Side-chain changes in a minibinder against a Bacteroidota cupin domain protein

A lysine on one strand of the target, a cupin domain-containing protein from Bacteroidota, presented a positive charge in a site otherwise rich in aromatic, aliphatic and acidic side chains. All structures and effects described here were computed, with each outcome decided by a modelled interface and none by experiment.

Target sequence: MKIIDEHTFEGKGYHPFLITDRWQVAYLNYAEAESLEQIEKLDIHHQTDEVFILLQGKAALIGASVTDQNITYDVVNMQPGIVYNIRREVWHKIAMQPGSQVLIIENNDTHLNDFEFFELTESQKSQLRECVTKIVSLTEN

Starting binder sequence: GLMTKEEMLEEAQSAIDYAEEYYKRLQEAIAEYESDPTISKALFESKAGRLSKLTAYLLYLAKKILEKVENGEAMSSPGDIFAP

Structure prediction before any mutation:
Amino acid sequence: MKIIDEHTFEGKGYHPFLITDRWQVAYLNYAEAESLEQIEKLDIHHQTDEVFILLQGKAALIGASVTDQNITYDVVNMQPGIVYNIRREVWHKIAMQPGSQVLIIENNDTHLNDFEFFELTESQKSQLRECVTKIVSLTEN
Amino acid sequence: GLMTKEEMLEEAQSAIDYAEEYYKRLQEAIAEYESDPTISKALFESKAGRLSKLTAYLLYLAKKILEKVENGEAMSSPGDIFAP
Repeated sequence: MKIIDEHTFEGKGYHPFLITDRWQVAYLNYAEAESLEQIEKLDIHHQTDEVFILLQGKAALIGASVTDQNITYDVVNMQPGIVYNIRREVWHKIAMQPGSQVLIIENNDTHLNDFEFFELTESQKSQLRECVTKIVSLTEN
Repeated sequence: GLMTKEEMLEEAQSAIDYAEEYYKRLQEAIAEYESDPTISKALFESKAGRLSKLTAYLLYLAKKILEKVENGEAMSSPGDIFAP
């Protein structure tokens, strides 16, 4: 009889590996889609906060203020041992170094109807890449 | 880059394969509960609920990928289906 459940996941990309009746835990393991150069859009959740924790490598956590006329980026170079919370209603994205791993905690049902995308223009993507690269280098070691 | 139809079908199949593994673990948890009187109902329901939710998540992901394939839509990654 085992009382303590053990959970992990080894695959690339975003994978919830523990889903409870309130919250879920996922890994985000680097794949090419998580590279800075591949970012095409921002995400928002209207109901859940989303907790990000860097487990390995480097990553930039990106918050954004989006209006009809303008977008402003707030970029954080993630550090080990720091818990980052993206509050509900905040546009966000993450850019990751090859080989990096992030832990994510959020509501258990985000995938059903608690997400929306904002597609970035080429100018908005160029601005994003510029903001990130002045804060952290995400290239392969 | 955009995934090919074949790559999208492989992703859907991978999700189904993982769902089958979690479903198998659910069946094992049921059998353990039925055969071991020391397992509390609350502990069993918690474990079974989590396995059921993982199974459902993966089948829903596979369904959404297959819908894109049927509609002739492409994706760059599974993250195009659900935001993390």

In the starting model, that lysine, Lys41, formed a salt bridge with Asp80 in the binder's C-terminal loop. The binder's second helix lay along target residues Pro16 to Asp21, and its first helix touched target Phe9. Each design was made from, and compared with, the best one so far, called the reference. Changes always refer to binder positions.

D80I, in the C-terminal loop, was predicted to weaken binding greatly and was not kept. Isoleucine could not replace the salt bridge from Asp80 to target Lys41, and the variant could not be placed on the target with confidence. The charge pair may have helped to anchor the loop.

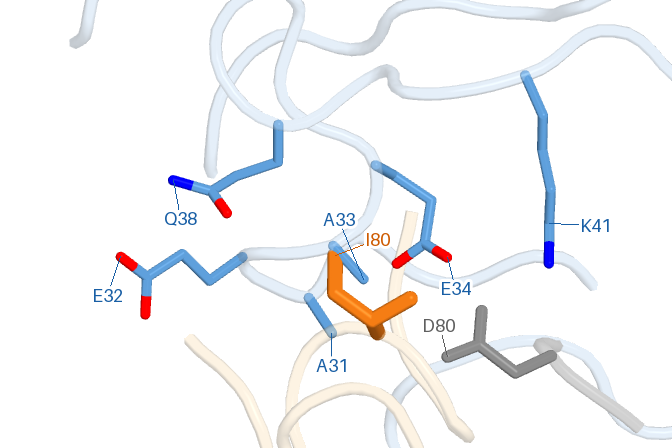
D80I laid onto the earlier design's pose, with the old side chain in gray, the new one in orange and target residues, including Glu34, Gln38 and Lys41, in blue. Only one of the repeated predictions is pictured each time, with dashes for its possible hydrogen bonds; only those that persist from model to model count as bonds in the text.

A83I, further along that loop, weakened predicted binding and was set aside. Ala83 had rested against target Asp43, Phe115 and Phe117. Isoleucine kept these partners and added target His45, while binder Phe82 lost its contact with target Phe115. The branched side chain may have been too bulky for this spot, despite touching more of it.

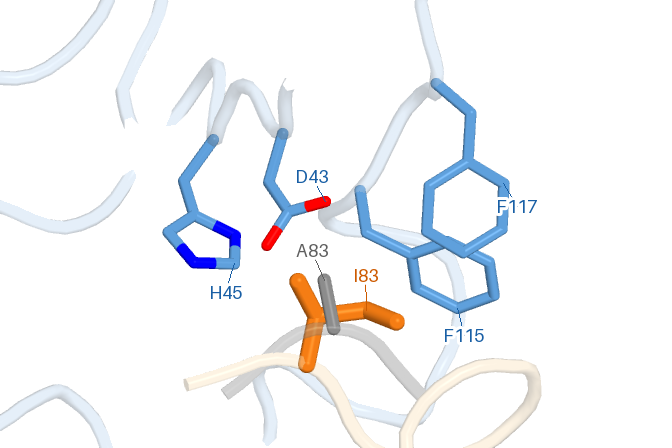
A83I beside target Asp43, His45, Phe115 and Phe117.

A83P was predicted to strengthen binding, and this design became the reference. Proline met the same target residues as alanine: Asp43, Phe115 and Phe117. Elsewhere, binder Leu58 gained a contact with target His15, and binder Phe82 again left target Phe115, so that loss alone was unlikely to explain the isoleucine result. Proline's compact ring may have suited the aromatic surface while restraining the loop.

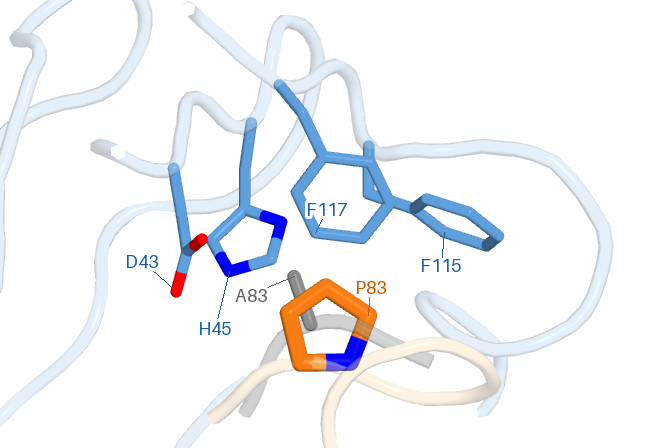
A83P with target Asp43, His45, Phe115 and Phe117.

L9R, A74S and P84F together left predicted binding about the same and were not retained. Binder positions 9, in the first helix, and 74, in a loop, had no consistent target contact before or after. At the C terminus, Pro84 had touched target Tyr14 and Leu28 and made a backbone hydrogen bond to target His45. Phenylalanine extended the packing to target Glu34 and Ile104, and the hydrogen bond moved to target His92.

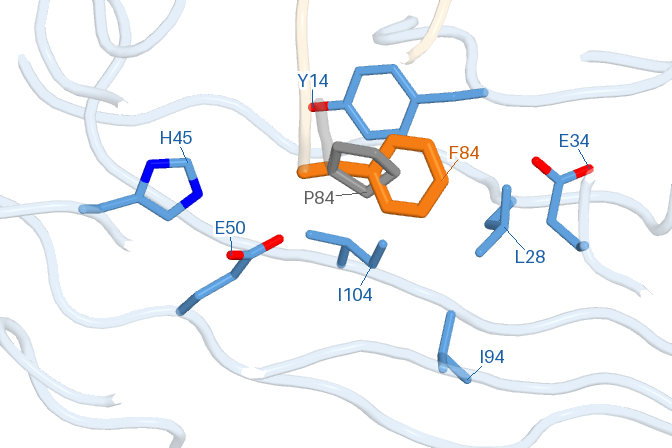
P84F among target residues including Tyr14, Leu28, Glu34, His45 and Ile104.

The loop change S77M had no appreciable effect on predicted binding, and the reference stood. Ser77 had only grazed target Ala33, whereas methionine packed against it, and binder Phe82 regained target Phe115. Contact with so small a side chain may have buried too little surface to matter.

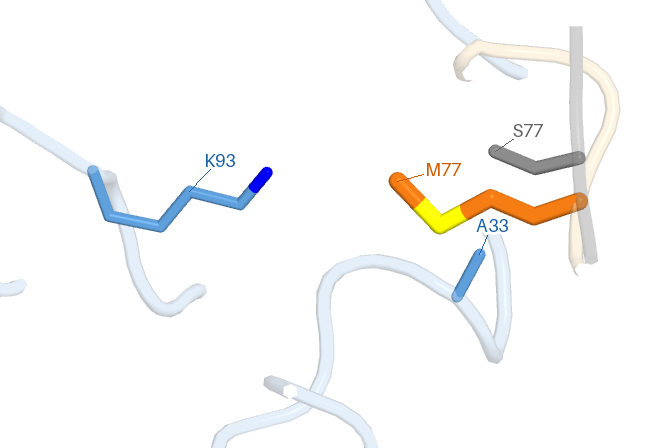
S77M near target Ala33 and Lys93.

With E32Y, in the first helix, predicted binding was essentially unchanged, so glutamate stayed. Binder Glu32 had lain against target Met1 and hydrogen-bonded to its backbone. Tyrosine only brushed that residue, and binder Leu58 lost contact with target His15. The hydrogen bond probably contributed little, as is common at an exposed chain end where water competes for the same groups.

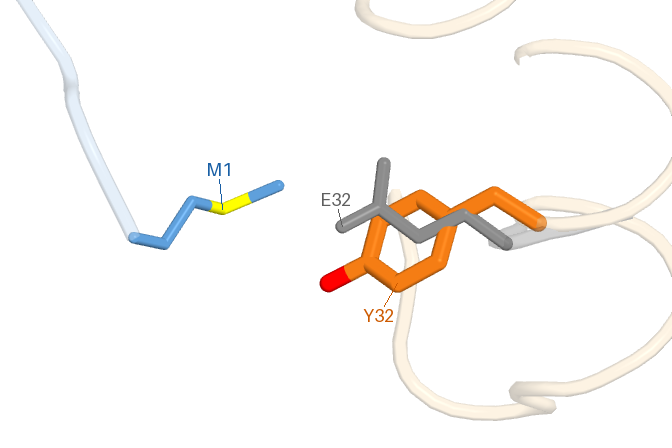
E32Y next to target Met1.

P84F on its own was predicted neither to strengthen nor to weaken binding and was not adopted. Phenylalanine again kept target Tyr14 and Leu28, added Glu34 and Ile104, and exchanged the backbone hydrogen bond to His45 for one to His92. Binder Tyr18 also gained a contact with target His15. The result suggested that L9R and A74S had not been masking a benefit from the larger ring.

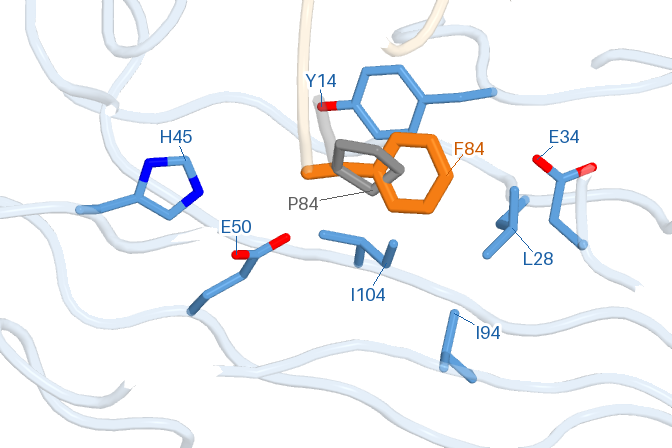
P84F with target Tyr14, Leu28, Glu34, His45 and Ile104 among the surrounding residues.

P83L caused a large loss of predicted binding, and proline was retained. Where Pro83 had sat against target Asp43, Phe115 and Phe117, the leucine variant gave no reliable bound arrangement from which to read contacts. Taken with A83I, this suggested that hydrophobicity was not enough here and that the side chain also had to be small.

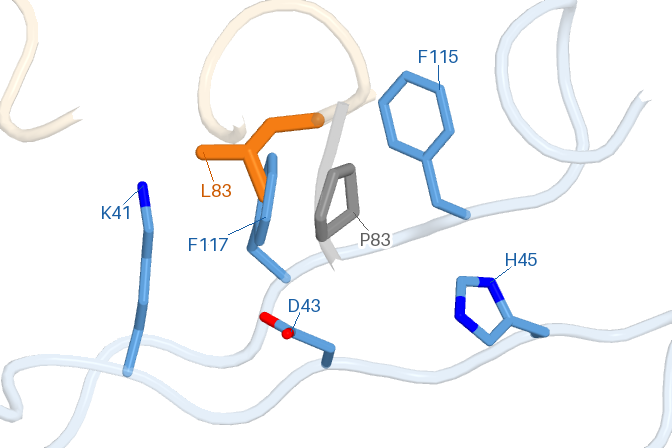
P83L laid onto the earlier design's pose, with target Lys41, Asp43, His45, Phe115 and Phe117.

K53R, in the second helix, was predicted to strengthen binding and was carried forward. Lys53 had run alongside target Ile19, Thr20 and Asp21. Arginine preserved that packing and added hydrogen bonds to the backbone of Ile19 and Thr20, although binder Leu58 lost target His15. The guanidinium group can donate hydrogen bonds in several directions, which probably suited the backbone carbonyls where the target strand turned into a loop.

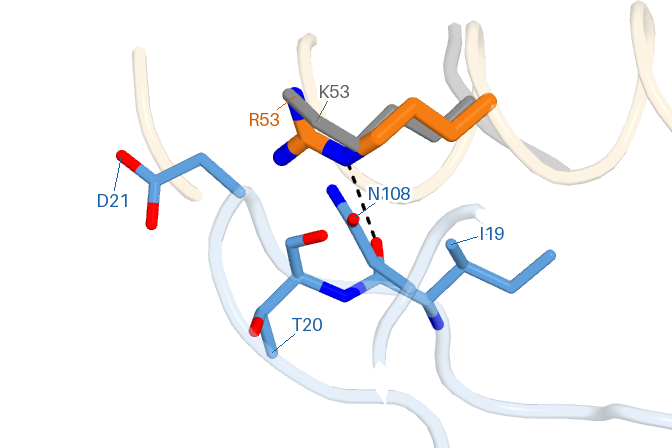
K53R beside target Ile19, Thr20, Asp21 and Asn108.

Combining Y60E, F82H and P84I made little difference to predicted binding, and none was kept. In the second helix, Tyr60 had touched target His111 and Leu112, whereas glutamate found no regular partner. In the terminal loop, His82 met target His111 as phenylalanine had. Ile84 kept target Tyr14 and the backbone hydrogen bond to His45 while adding target Leu28 and Phe52, and binder Pro83 lost target Asp43. Gains and losses may have cancelled, or each may have been small.

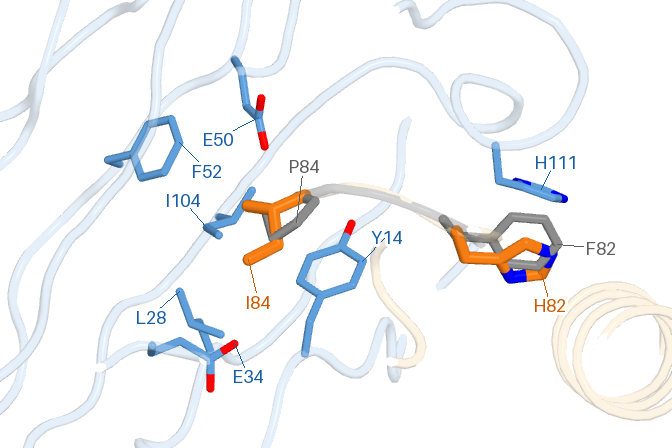
P84I and F82H with target residues including Tyr14, Leu28, Phe52 and His111.

L54F, in the second helix, was neutral for predicted binding, and leucine remained. Leu54 had contacted target Phe17 and Ile19. Phenylalanine kept Phe17 but traded Ile19 for target Phe9, His15 and Pro16. Binder Tyr22 also reached target Phe9, while binder Tyr60 left target Leu112. This largely nonpolar patch appeared to accept either hydrophobic side chain.

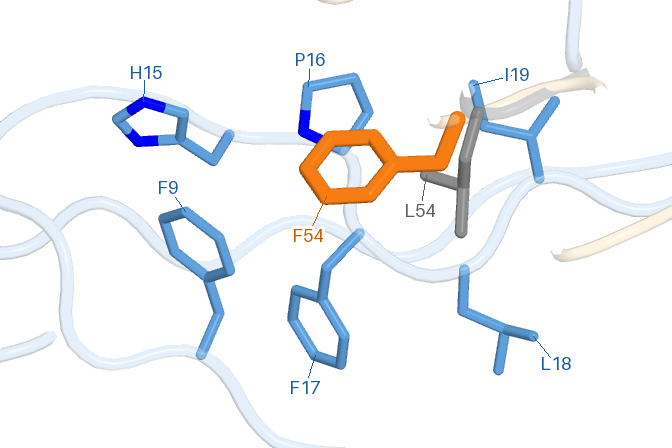
L54F against target Phe9 and the stretch from His15 to Ile19.

Predicted binding stayed level with L43F, also in the second helix, and the change was dropped. Leu43 had made only glancing contact with target Met1, and phenylalanine made similarly light contact with target Lys2 and Ile3. Neither was closely engaged in these models, which may explain why the extra bulk did little.

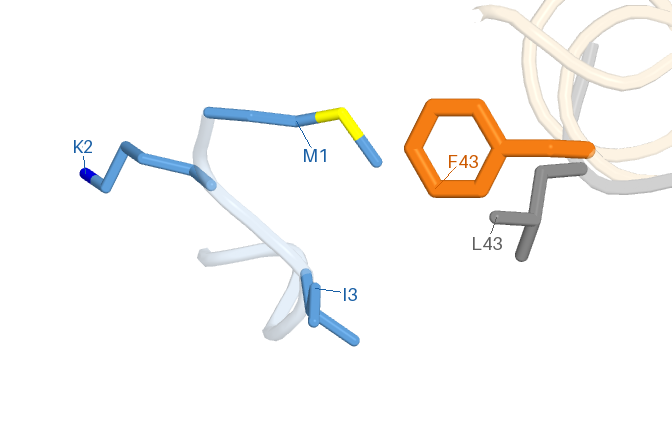
L43F near target Met1, Lys2 and Ile3.

P83I was predicted to weaken binding sharply and was discarded. Isoleucine kept target Phe115 and Phe117 but exchanged Asp43 for His45. Binder Phe82 shifted from target His111 to Tyr14, and binder Gly1 lost its backbone hydrogen bond to target Gln38. These wider shifts were consistent with an oversized side chain displacing the loop.

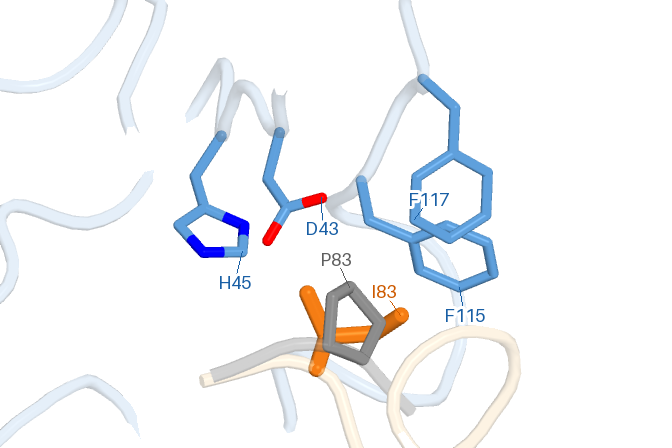
P83I beside target Asp43, His45, Phe115 and Phe117.

R50N, in the second helix, strengthened predicted binding and entered the reference. Arg50 had formed a salt bridge with target Asp5 and touched target Leu18 and Thr20. Asparagine kept only Leu18 from this set but hydrogen-bonded to the backbone of target Ile19. A short amide may have fitted against the strand better than a long, flexible, charged side chain. In contrast to D80I, giving up a salt bridge here carried no net penalty.

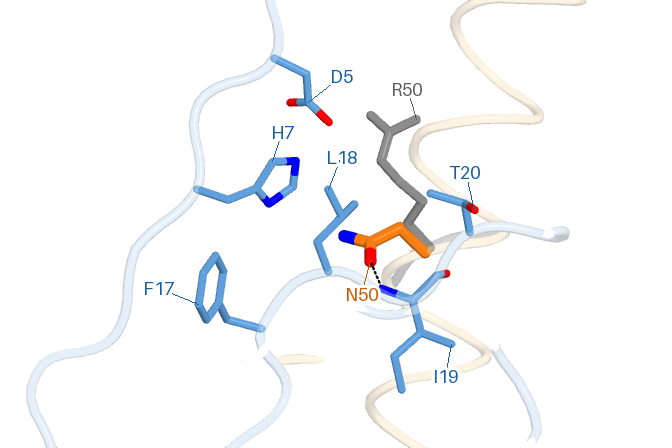
R50N with target residues including Asp5, Leu18, Ile19 and Thr20.

T38S, K47E and Y60L were together predicted to strengthen binding, and all three were carried forward. Binder loop position 38 had no persistent target contact with either side chain. In the second helix, Glu47 touched target Met1 as lysine had, but brought its negative charge close to that of target Asp5. Leu60 only skimmed target Leu112, against which Tyr60 had packed. The contacts did not explain the gain, and no single change could be credited.

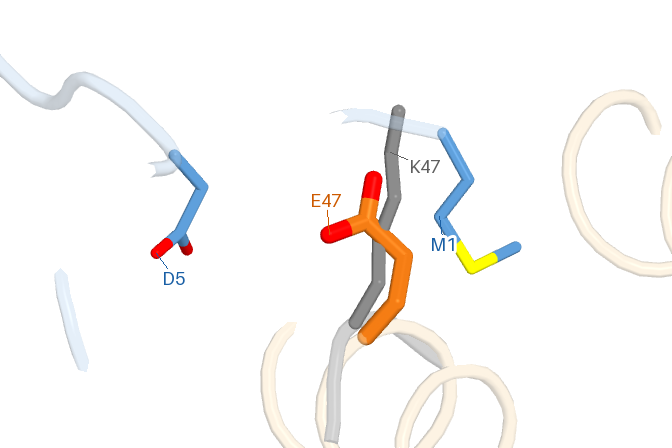
K47E near target Met1 and Asp5.

The reversion P83A left predicted binding much as it was, and the reference kept proline. Alanine contacted the same target residues, Asp43, Phe115 and Phe117, and binder Phe82 recovered target Phe115. Proline's earlier advantage thus seemed to depend on the rest of the binder. The more consistent distinction at this position was between small and bulky side chains.

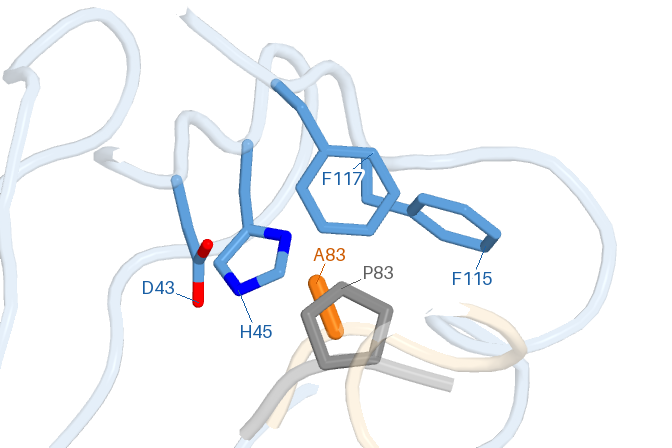
P83A with target Asp43, His45, Phe115 and Phe117.

P84F, now made in the updated reference, again produced no clear shift in predicted binding and was left out. Phenylalanine kept proline's contact with target Tyr14, added target Leu28 and Ile104, and moved the backbone hydrogen bond from target His45 to His92. The added packing may have been offset by the loss of proline's rigidity.

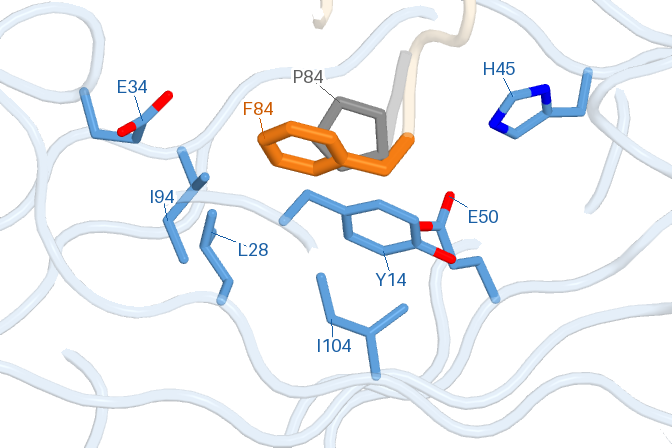
P84F near target residues including Tyr14, Leu28, His45 and Ile104.

R53V was predicted to weaken binding, so arginine stayed. Valine touched only target Ile19, losing the packing against Thr20 and Asp21 and the hydrogen bonds to the backbone of Ile19 and Thr20. Together with K53R, this suggested that the position benefited from both long reach and a hydrogen-bonding tip.

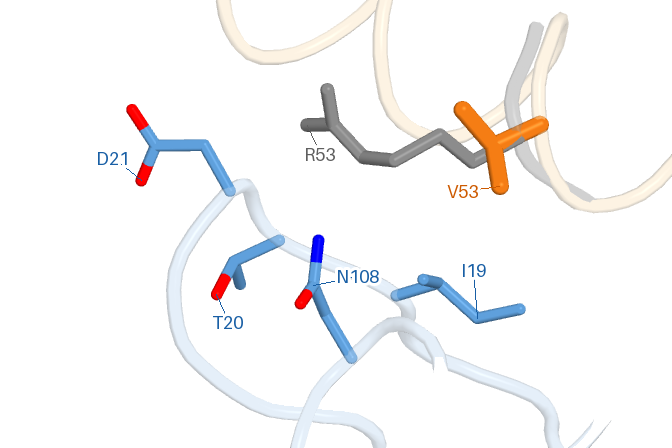
R53V beside target Ile19, Thr20, Asp21 and Asn108.

P84Y gave about the same predicted binding as the reference and was not taken up. Like proline, tyrosine contacted target Tyr14. It also reached target Leu28 and Ile104, hydrogen-bonded to target Glu34, and made its backbone hydrogen bond to target His92 in place of His45. The new polar contact may only have replaced bonds that both groups could make with water.

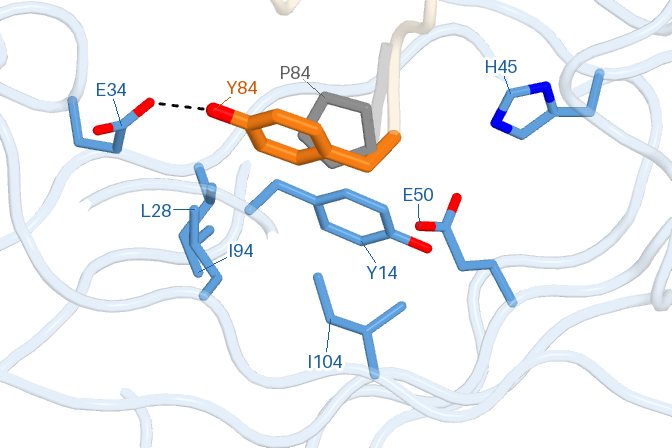
P84Y among target residues including Tyr14, Leu28, Glu34, His45 and Ile104.

The best design overall carried T38S, K47E, R50N, K53R, Y60L and A83P. It was predicted to bind far more strongly than the starting design, and its interface was modelled with confidence.

Final binder sequence: GLMTKEEMLEEAQSAIDYAEEYYKRLQEAIAEYESDPSISKALFESEAGNLSRLTAYLLLLAKKILEKVENGEAMSSPGDIFPP

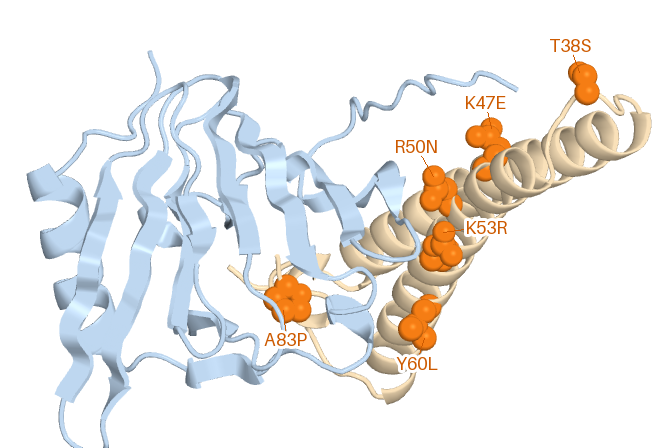
The whole final complex, with the target in pale blue, the binder in pale orange and the side chains that differ from the start as orange spheres.

The predictions favored a binder that held this target through its C-terminal loop and second helix. In the loop, they favored aspartate at position 80, opposite target Lys41, and a compact proline or alanine at 83, against target Asp43, Phe115 and Phe117. In the helix, they favored arginine at 53, bonded to the backbone of target Ile19 and Thr20. Asparagine was preferred to arginine at 50, beside target Leu18, although its hydrogen bond was absent from the final model. Position 54 accepted leucine or phenylalanine. Binder Tyr18 and Tyr57 also lay in the interface but were never varied, and Ser38, Glu47 and Leu60 were supported only as a set.

The predictions argued against isoleucine in place of the charge at binder position 80, leucine or isoleucine at 83, and a short nonpolar side chain at 53. Larger side chains at 32, 43, 77 and 84 were tolerated but brought no predicted gain in binding, even where they touched more of the target.